Binder mutations against a polymerase beta nucleotidyltransferase domain

The target was a polymerase beta nucleotidyltransferase domain-containing protein from the Terrabacteria group.

Target sequence: MNTPITDPIQARRALLEAELARYVELLREHYHPEQIILFGSLAEGKIHEWSDIDLLIVKDTDQRYLDRIREVLLLLHPRLGVDIVVYTPREFATMKESNLMVQEEIIAKGKVLYERS

Starting minibinder sequence: PEPYIQLLLDAPEGLVDEETKRIIRRHMRKVVRVLAKGGSDALEKVDQIYQDTQADVQKHFEKIGLGDNSELLNIVMALVKQAIRHIIDRFASQ

Computed backbone of the complex, before any changes:
Amino acid sequence: MNTPITDPIQARRALLEAELARYVELLREHYHPEQIILFGSLAEGKIHEWSDIDLLIVKDTDQRYLDRIREVLLLLHPRLGVDIVVYTPREFATMKESNLMVQEEIIAKGKVLYERS
Amino acid sequence: PEPYIQLLLDAPEGLVDEETKRIIRRHMRKVVRVLAKGGSDALEKVDQIYQDTQADVQKHFEKIGLGDNSELLNIVMALVKQAIRHIIDRFASQ
């Protein structure tokens, strides 16, 4: 049984999944986060030809927010569009209780890809 | 919005040239104006501004010999998303 070869959505999904797997490996090996959570269209299964990768990273760090974002972006060498959010555990706990967008997009619809034991 | 955008683009030093920063600042001012005006289509207009920013930055990159550097474009546009998120959050808190 042959699958369609020219399906643009299937091709985009494959690219996103390969790139995501690469990011998770890089983050685990070099950044050492507490959690990695996928959100957005890939997490929801709503893939279109120009879908991006959306990640929330929980990292115990004293860095300023923008410094965290830049450090992760430079580590990942992104080959496609990305949206990177990095919260400390305290910030994430607060956002889970008070931020509607985090509750609806991350908690309700996100997929935990990694959690440190 | 100007100081936050300036801070975003000036650290780390030397990530992008001054023209790229100017392009981004111009479009972020449009985001501020669209959100300040409001309306049911404000977020759709912001999305269009995001796409226009990417096109203008890419066009500038092509002019200065960075047209093939998709990694740098992806990094820059991820930072633009952060600026837009910050601006949206400021209007939501009013």
């Amino acid at each position: 049984m042959n699958t369609p070869i020219t399906d643009p959505i299937q091709a985009r999904r494959a690219l996103l999944e390969a790139e995501l797997a690469r990011y998770v490996e890089l983050l685990r090996e070099h950044y050492h986060p507490e959690q990695i959570i996928l959100f957005g269209s890939l997490a929801e299964g709503k893939i279109h030809e120009w879908s991006d990768i959306d990640l929330l990273i929980v990292k115990d760090t004293d860095q300023r927010y923008l410094d965290r974002i830049r450090e992760v972006l430079l580590l990942l060498h992104p080959r496609l569009g990305v949206d990177i959010v990095v919260y400390t555990p305290r910030e994430f706990a607060t956002m889970k209780e008070s931020n509607l967008m985090v509750q609806e997009e991350i908690i309700a619809k996100g997929k935990v890809l990694y959690e440190r034991s | 919005p100007e100081p936050y955008i300036q801070l975003l683009l000036d650290a780390p030093e030397g990530l992008v040239d001054e023209e790229t920063k100017r392009i981004i600042r111009r479009h972020m001012r449009k985001v501020v104006r669209v959100l300040a005006k409001g309306g049911s289509d404000a977020l759709e207009k912001v999305d269009q501004i995001y796409q226009d920013t990417q096109a203008d930055v890419q066009k500038h990159f092509e002019k200065i010999g960075l047209g093939d550097n998709s990694e740098l474009l992806n990094i820059v546009m991820a930072l633009v998303k952060q600026a837009i998120r910050h601006i949206i959050d400021r209007f939501a808190s009013q």

All structures and changes in binding described here were computed, not measured.

1. The first mutation was Q82A, in binder helix 4. Q82 had touched target I69 and hydrogen bonded to target Y65 and the I84 backbone. The modelled interface improved, and this variant became the working design. A82 kept only the I69 contact. Binder E13 and L15 engaged target R70, with L15 also reaching L74, while binder Y4, P12 and K81 lost contacts. A small side chain may have let the binder settle more comfortably.

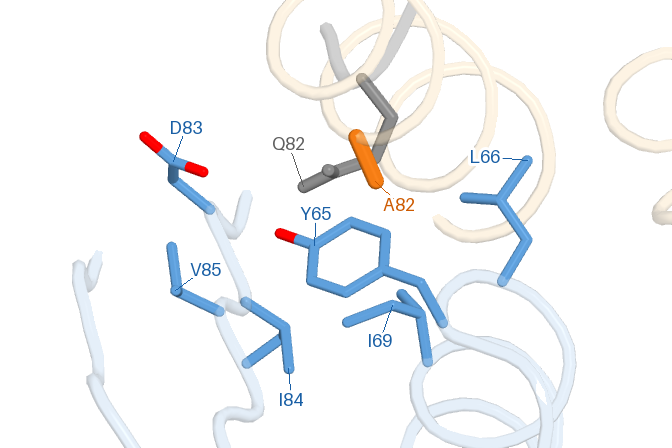
Q82A beside target Y65, I69 and I84, with the old side chain gray, the new one orange and target residues blue. These views use one predicted model apiece and draw its polar contacts as dashes; the description keeps to bonds found in a majority of the models.

2. L7H replaced a helix 1 leucine that lay against target R64. The mutation was predicted to be tolerated, with no real change, and was not kept. H7 added a hydrogen bond to R64, binder K81 regained a salt bridge with target D52, and binder D89 bonded to target N99. These polar contacts perhaps only repaid the cost of displacing water.

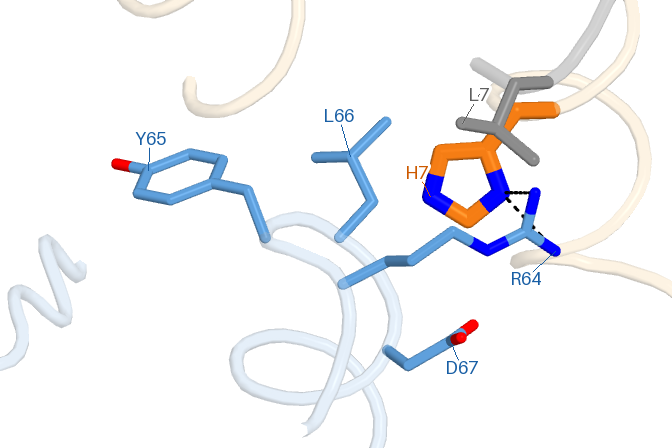
L7H beside target R64, Y65, L66 and D67.

3. In helix 4, E71V removed a glutamate that touched and hydrogen bonded to target H77. This was predicted to be advantageous and joined Q82A in the working design. V71 rested against both H77 and P78, suggesting that these target loop rings suited a compact nonpolar neighbour. The K81 salt bridge to target D52 returned, while binder L8 left target L66.

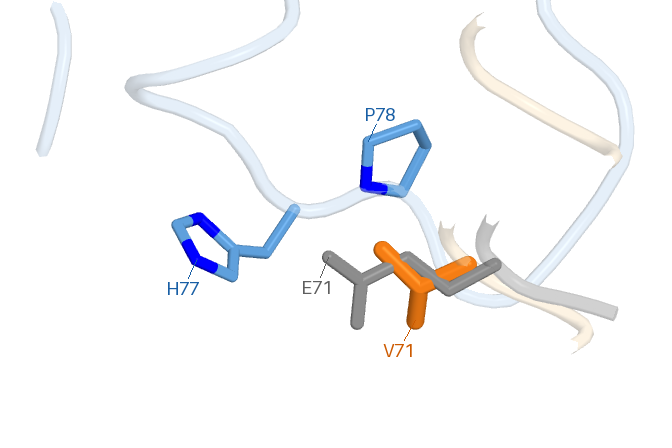
E71V beside target H77 and P78.

4. N74D altered a helix 4 asparagine that hydrogen bonded to the target P78 backbone and lay against P78 and L80. The modelled interface deteriorated sharply, and the binder could not be placed reliably. Aspartate is similar in shape but lacks the amide hydrogen bond donor, so it probably left a negative charge facing a backbone carbonyl.

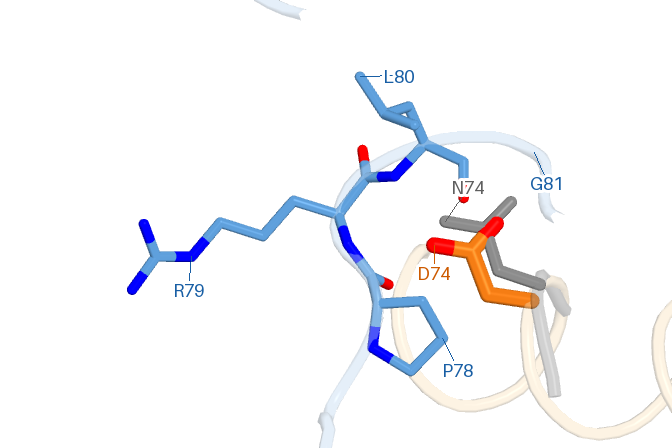
N74D, overlaid on the earlier pose, near target P78, R79 and L80.

5. This round paired L15I with R85H. Binder loop residue L15 had touched target R70, while R85 in helix 4 had contacted target V85 and formed a salt bridge with D83. The pair was predicted to be damaging. I15 met target L74 instead of R70, and the shorter, mostly neutral H85 only grazed D83. Losing the salt bridge was a plausible cause, though either mutation could have contributed.

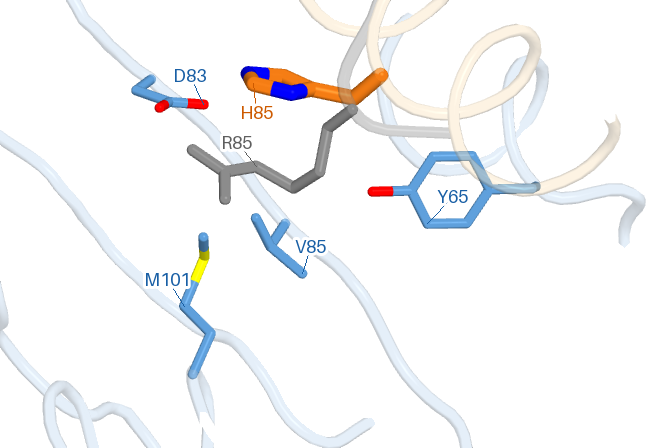
R85H beside target Y65, D83 and V85.

6. E13K and L15V both changed the binder loop, where E13 made a backbone hydrogen bond to target R70 and L15 leaned on the same arginine. The modelled interface deteriorated. K13 scarcely reached R70, and V15 had no lasting target contact. Charge repulsion, the shorter reach of valine, or both may have loosened the loop.

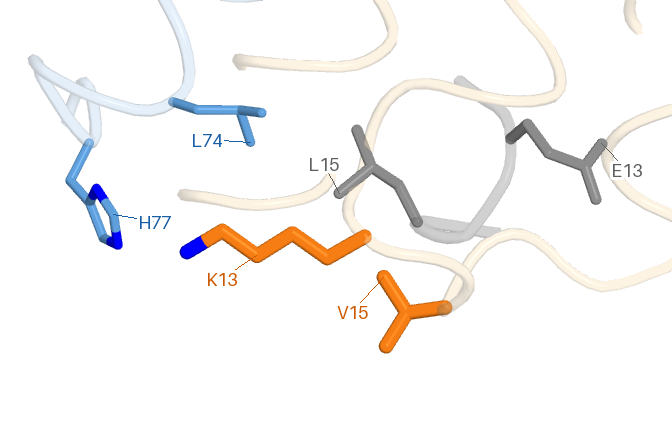
E13K and L15V near target L74 and H77, with the old binder overlaid on the new pose.

7. L15Y alone exchanged the leucine beside target R70 for an aromatic residue. It was predicted to be damaging. Y15 lay against target L74, and binder E13 lost its bond to R70, although binder N74 gained one to the target L80 backbone. Isoleucine, valine and tyrosine had all given up the R70 contact, suggesting that leucine's particular shape mattered.

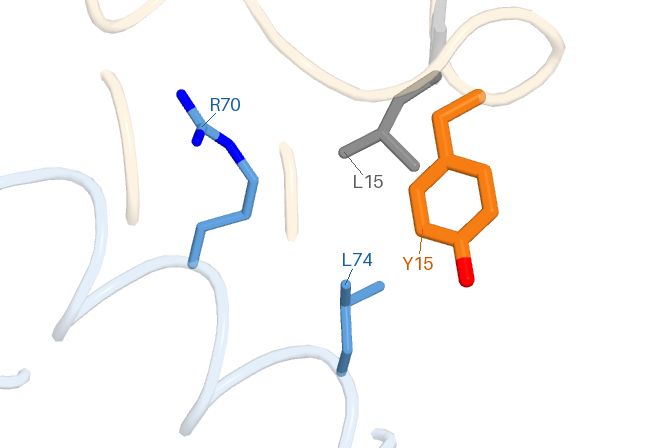
L15Y beside target R70 and L74.

8. E13K was next combined with L79Q. E13 had supplied its backbone bond to target R70, and L79 in helix 4 had nestled against I69, R70 and L73 on a target helix. The combination was predicted to be severely damaging, and no dependable binding arrangement emerged. A polar amide in this largely nonpolar patch was a likely cause, but its effect was not separated from that of E13K.

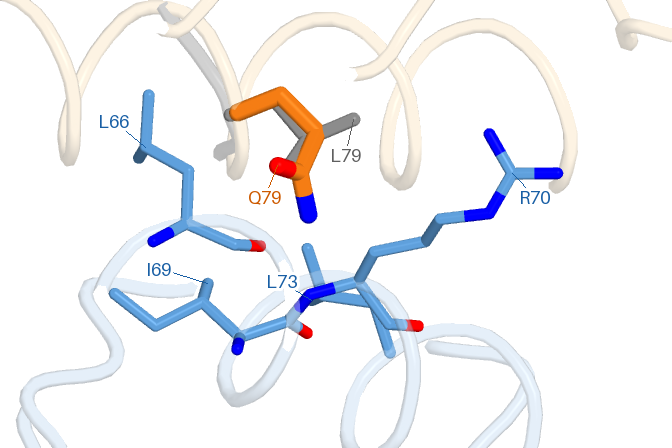
L79Q, overlaid on the earlier pose, near target I69, R70 and L73.

9. A11Y enlarged a helix 1 alanine that made a backbone hydrogen bond to target R70. The modelled interface deteriorated. Y11 found no stable partner on the target, and binder H86 lost its contact with target Y65. The ring may have been too bulky for the arrangement that allowed the backbone bond.

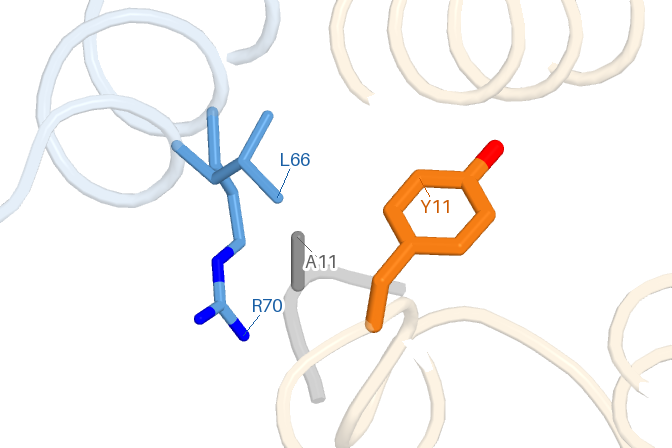
A11Y beside target L66 and R70.

10. N74L put a nonpolar side chain in place of the asparagine bonded to the target P78 backbone. A large deterioration of the modelled interface followed. L74 touched target P78, R79 and L80 without that bond, and binder V71 slipped off P78. Together with N74D, this suggested that the target loop needed a hydrogen bond donor, which similar size could not replace.

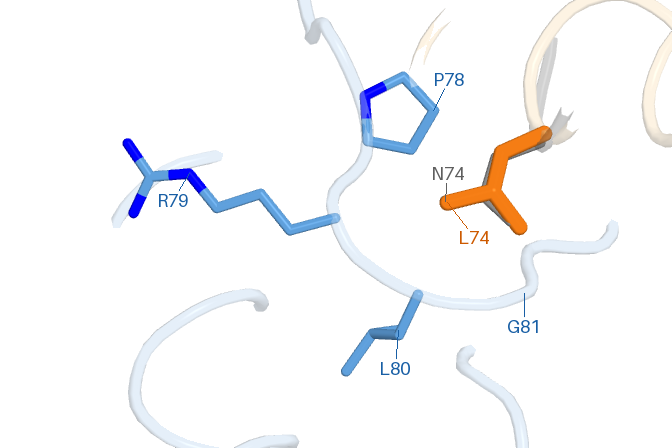
N74L beside target P78, R79 and L80.

11. H86Y and D89L came together, late in helix 4. H86 had rested on target Y65, and D89 had only brushed target Y87 and N99. The modelled interface was essentially unchanged, and neither mutation was kept. Y86 preserved the Y65 contact, while L89 skimmed target M95 and N99. One ring apparently substituted for another, and position 89 seemed too peripheral to matter much.

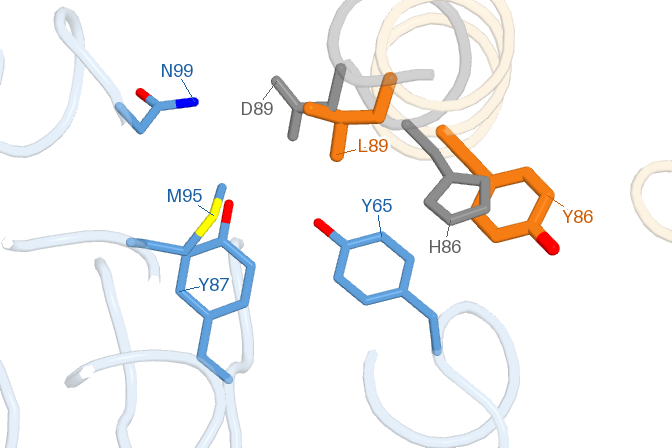
H86Y and D89L beside target Y65, Y87, M95 and N99.

12. A11Y returned alongside R85Y, changing the residues that provided a backbone bond to target R70 and the salt bridge to target D83. Together they were predicted to be highly damaging. This time Y11 touched target L66, D67 and R70 and hydrogen bonded to D67, but the backbone bond was again missing. Y85 hardly reached D83, and binder L15 left R70. The deterioration exceeded that with A11Y alone, consistent with an added cost from losing the salt bridge.

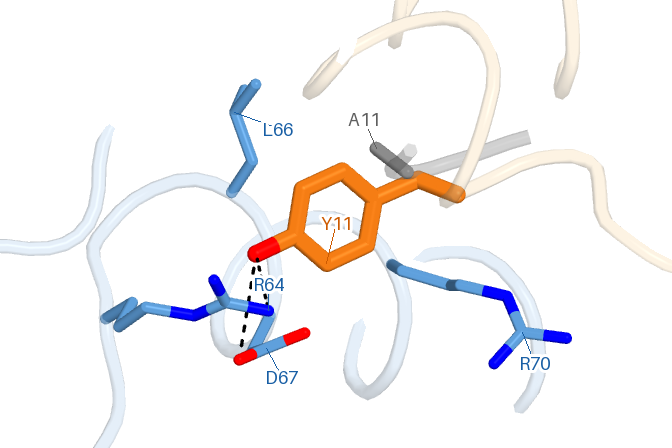
A11Y beside target L66, D67 and R70.

13. L7V was paired with I75F. In the working design, L7 lightly touched target R64 and L66, and I75 in helix 4 sat against target L73 and P78. The modelled interface deteriorated greatly. F75 contacted target R70, L73 and L74 but not P78, while V7 met R64 and L66 and made a backbone bond to R70. Binder A11, E13 and L15 all lost their hold on R70. The larger ring may have disturbed that arginine, although neither mutation was tested alone.

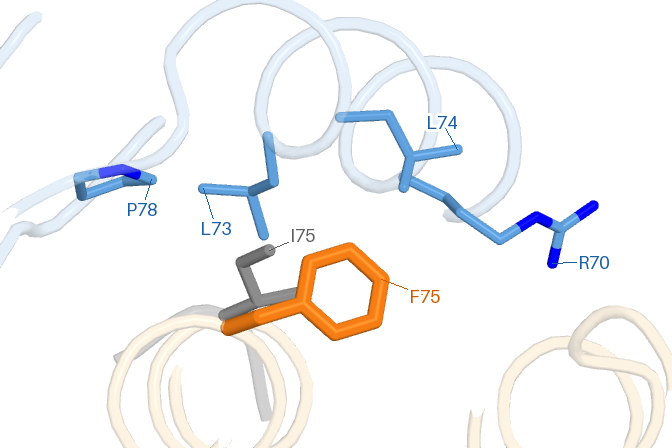
I75F beside target R70, L73, L74 and P78.

14. V71Y placed a ring where valine had touched target H77 and P78. The change was predicted to be damaging. Y71 kept only H77, the same partner glutamate had had. Of the three residues tried here, valine alone also fitted against P78, which may explain its advantage.

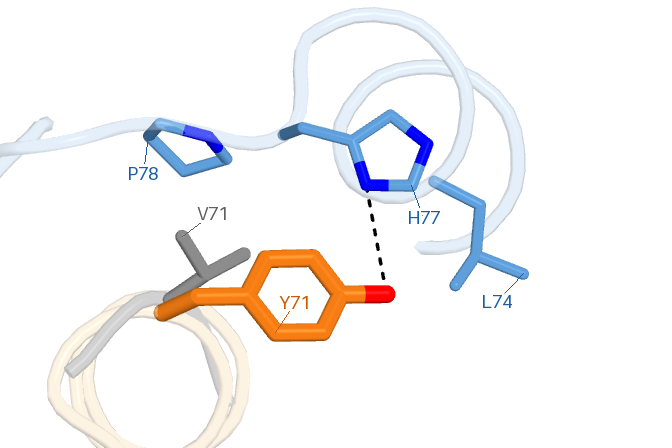
V71Y beside target L74, H77 and P78.

15. D89N removed the charge from a binder residue in faint contact with target Y87 and N99. It was predicted to be tolerated without benefit, so the working design still carried only Q82A and E71V. N89 remained at the fringe of target Y87, M95 and N99, again suggesting that little depended on this position.

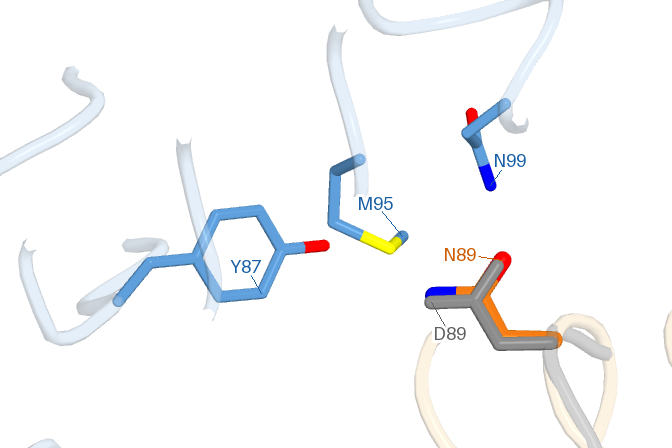
D89N beside target Y87, M95 and N99.

16. P12L in helix 1 was combined with S70V in helix 4. P12 had only grazed target R70, and S70 had no persistent target contact. The modelled interface improved, and both mutations entered the working design. L12 still only grazed R70, V70 brushed target P78 and R79, and binder N74 gained a hydrogen bond to the target L80 backbone. That bond may have helped, but it had also appeared with the damaging L15Y. The contacts did not fully explain the gain or assign it to either mutation.

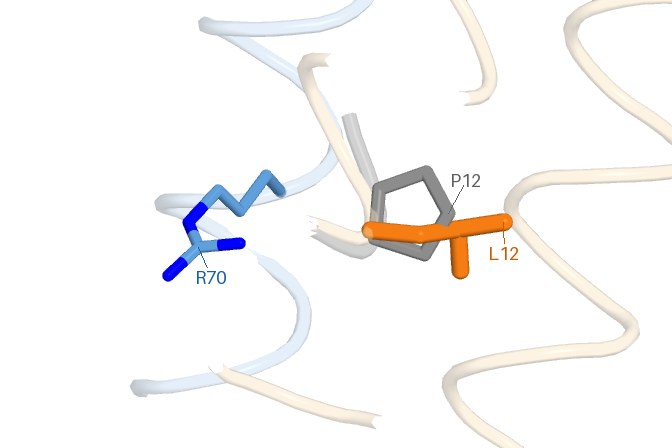
P12L beside target R70.

17. L79Y enlarged the leucine seated against target I69, R70 and L73. This was predicted to be strongly damaging, and leucine was retained. Y79 had the same neighbours, but binder L7 lost its contact with target R64, and binder E13 its bond to R70. Considered with the round containing L79Q, this suggested a snug nonpolar site with little allowance for extra bulk or polarity.

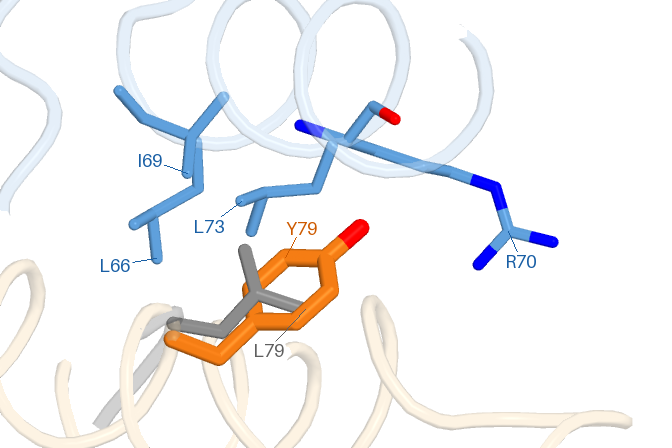
L79Y beside target I69, R70 and L73.

The best design overall came from round 16 and carried P12L, S70V, E71V and Q82A. Its interface was confidently modelled and greatly improved over the start.

Final sequence: PEPYIQLLLDALEGLVDEETKRIIRRHMRKVVRVLAKGGSDALEKVDQIYQDTQADVQKHFEKIGLGDNVVLLNIVMALVKAAIRHIIDRFASQ

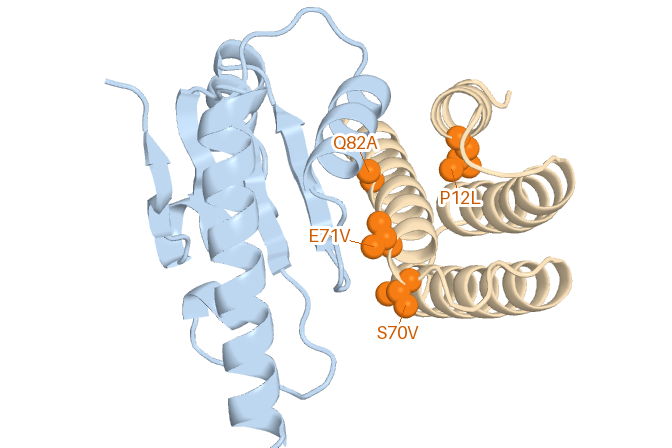
The final complex, with the target pale blue, the binder pale orange and side chains that differ from the start as orange spheres.

For this target, the predictions favored a binder whose helix 4 presented closely fitting nonpolar side chains: valine at 71 against target H77 and P78, isoleucine at 75 and alanine at 78 against L73, leucine at 79 against I69, R70 and L73, and alanine at 82 against I69. The clearest polar preference was asparagine at 74, bonding to the target backbone at P78 and L80. Arginine at 85, paired with target D83, also appeared useful, although it was never mutated alone. Binder K81 paired with target D52, but that bridge did not track the outcomes.

On the binder's helix 1 and following loop, the predictions favored holding target R70 through backbone bonds from A11 and E13, with leucine at 15 alongside. Binder L7 and D10 met target R64, the latter through a salt bridge. Positions 7, 86 and 89 allowed some variation. The changes to avoid, as modelled, were loss of the donor at 74 and tyrosine at 11, 15, 71 or 79. Paired mutations also cast doubt on lysine at 13, phenylalanine at 75 and glutamine at 79.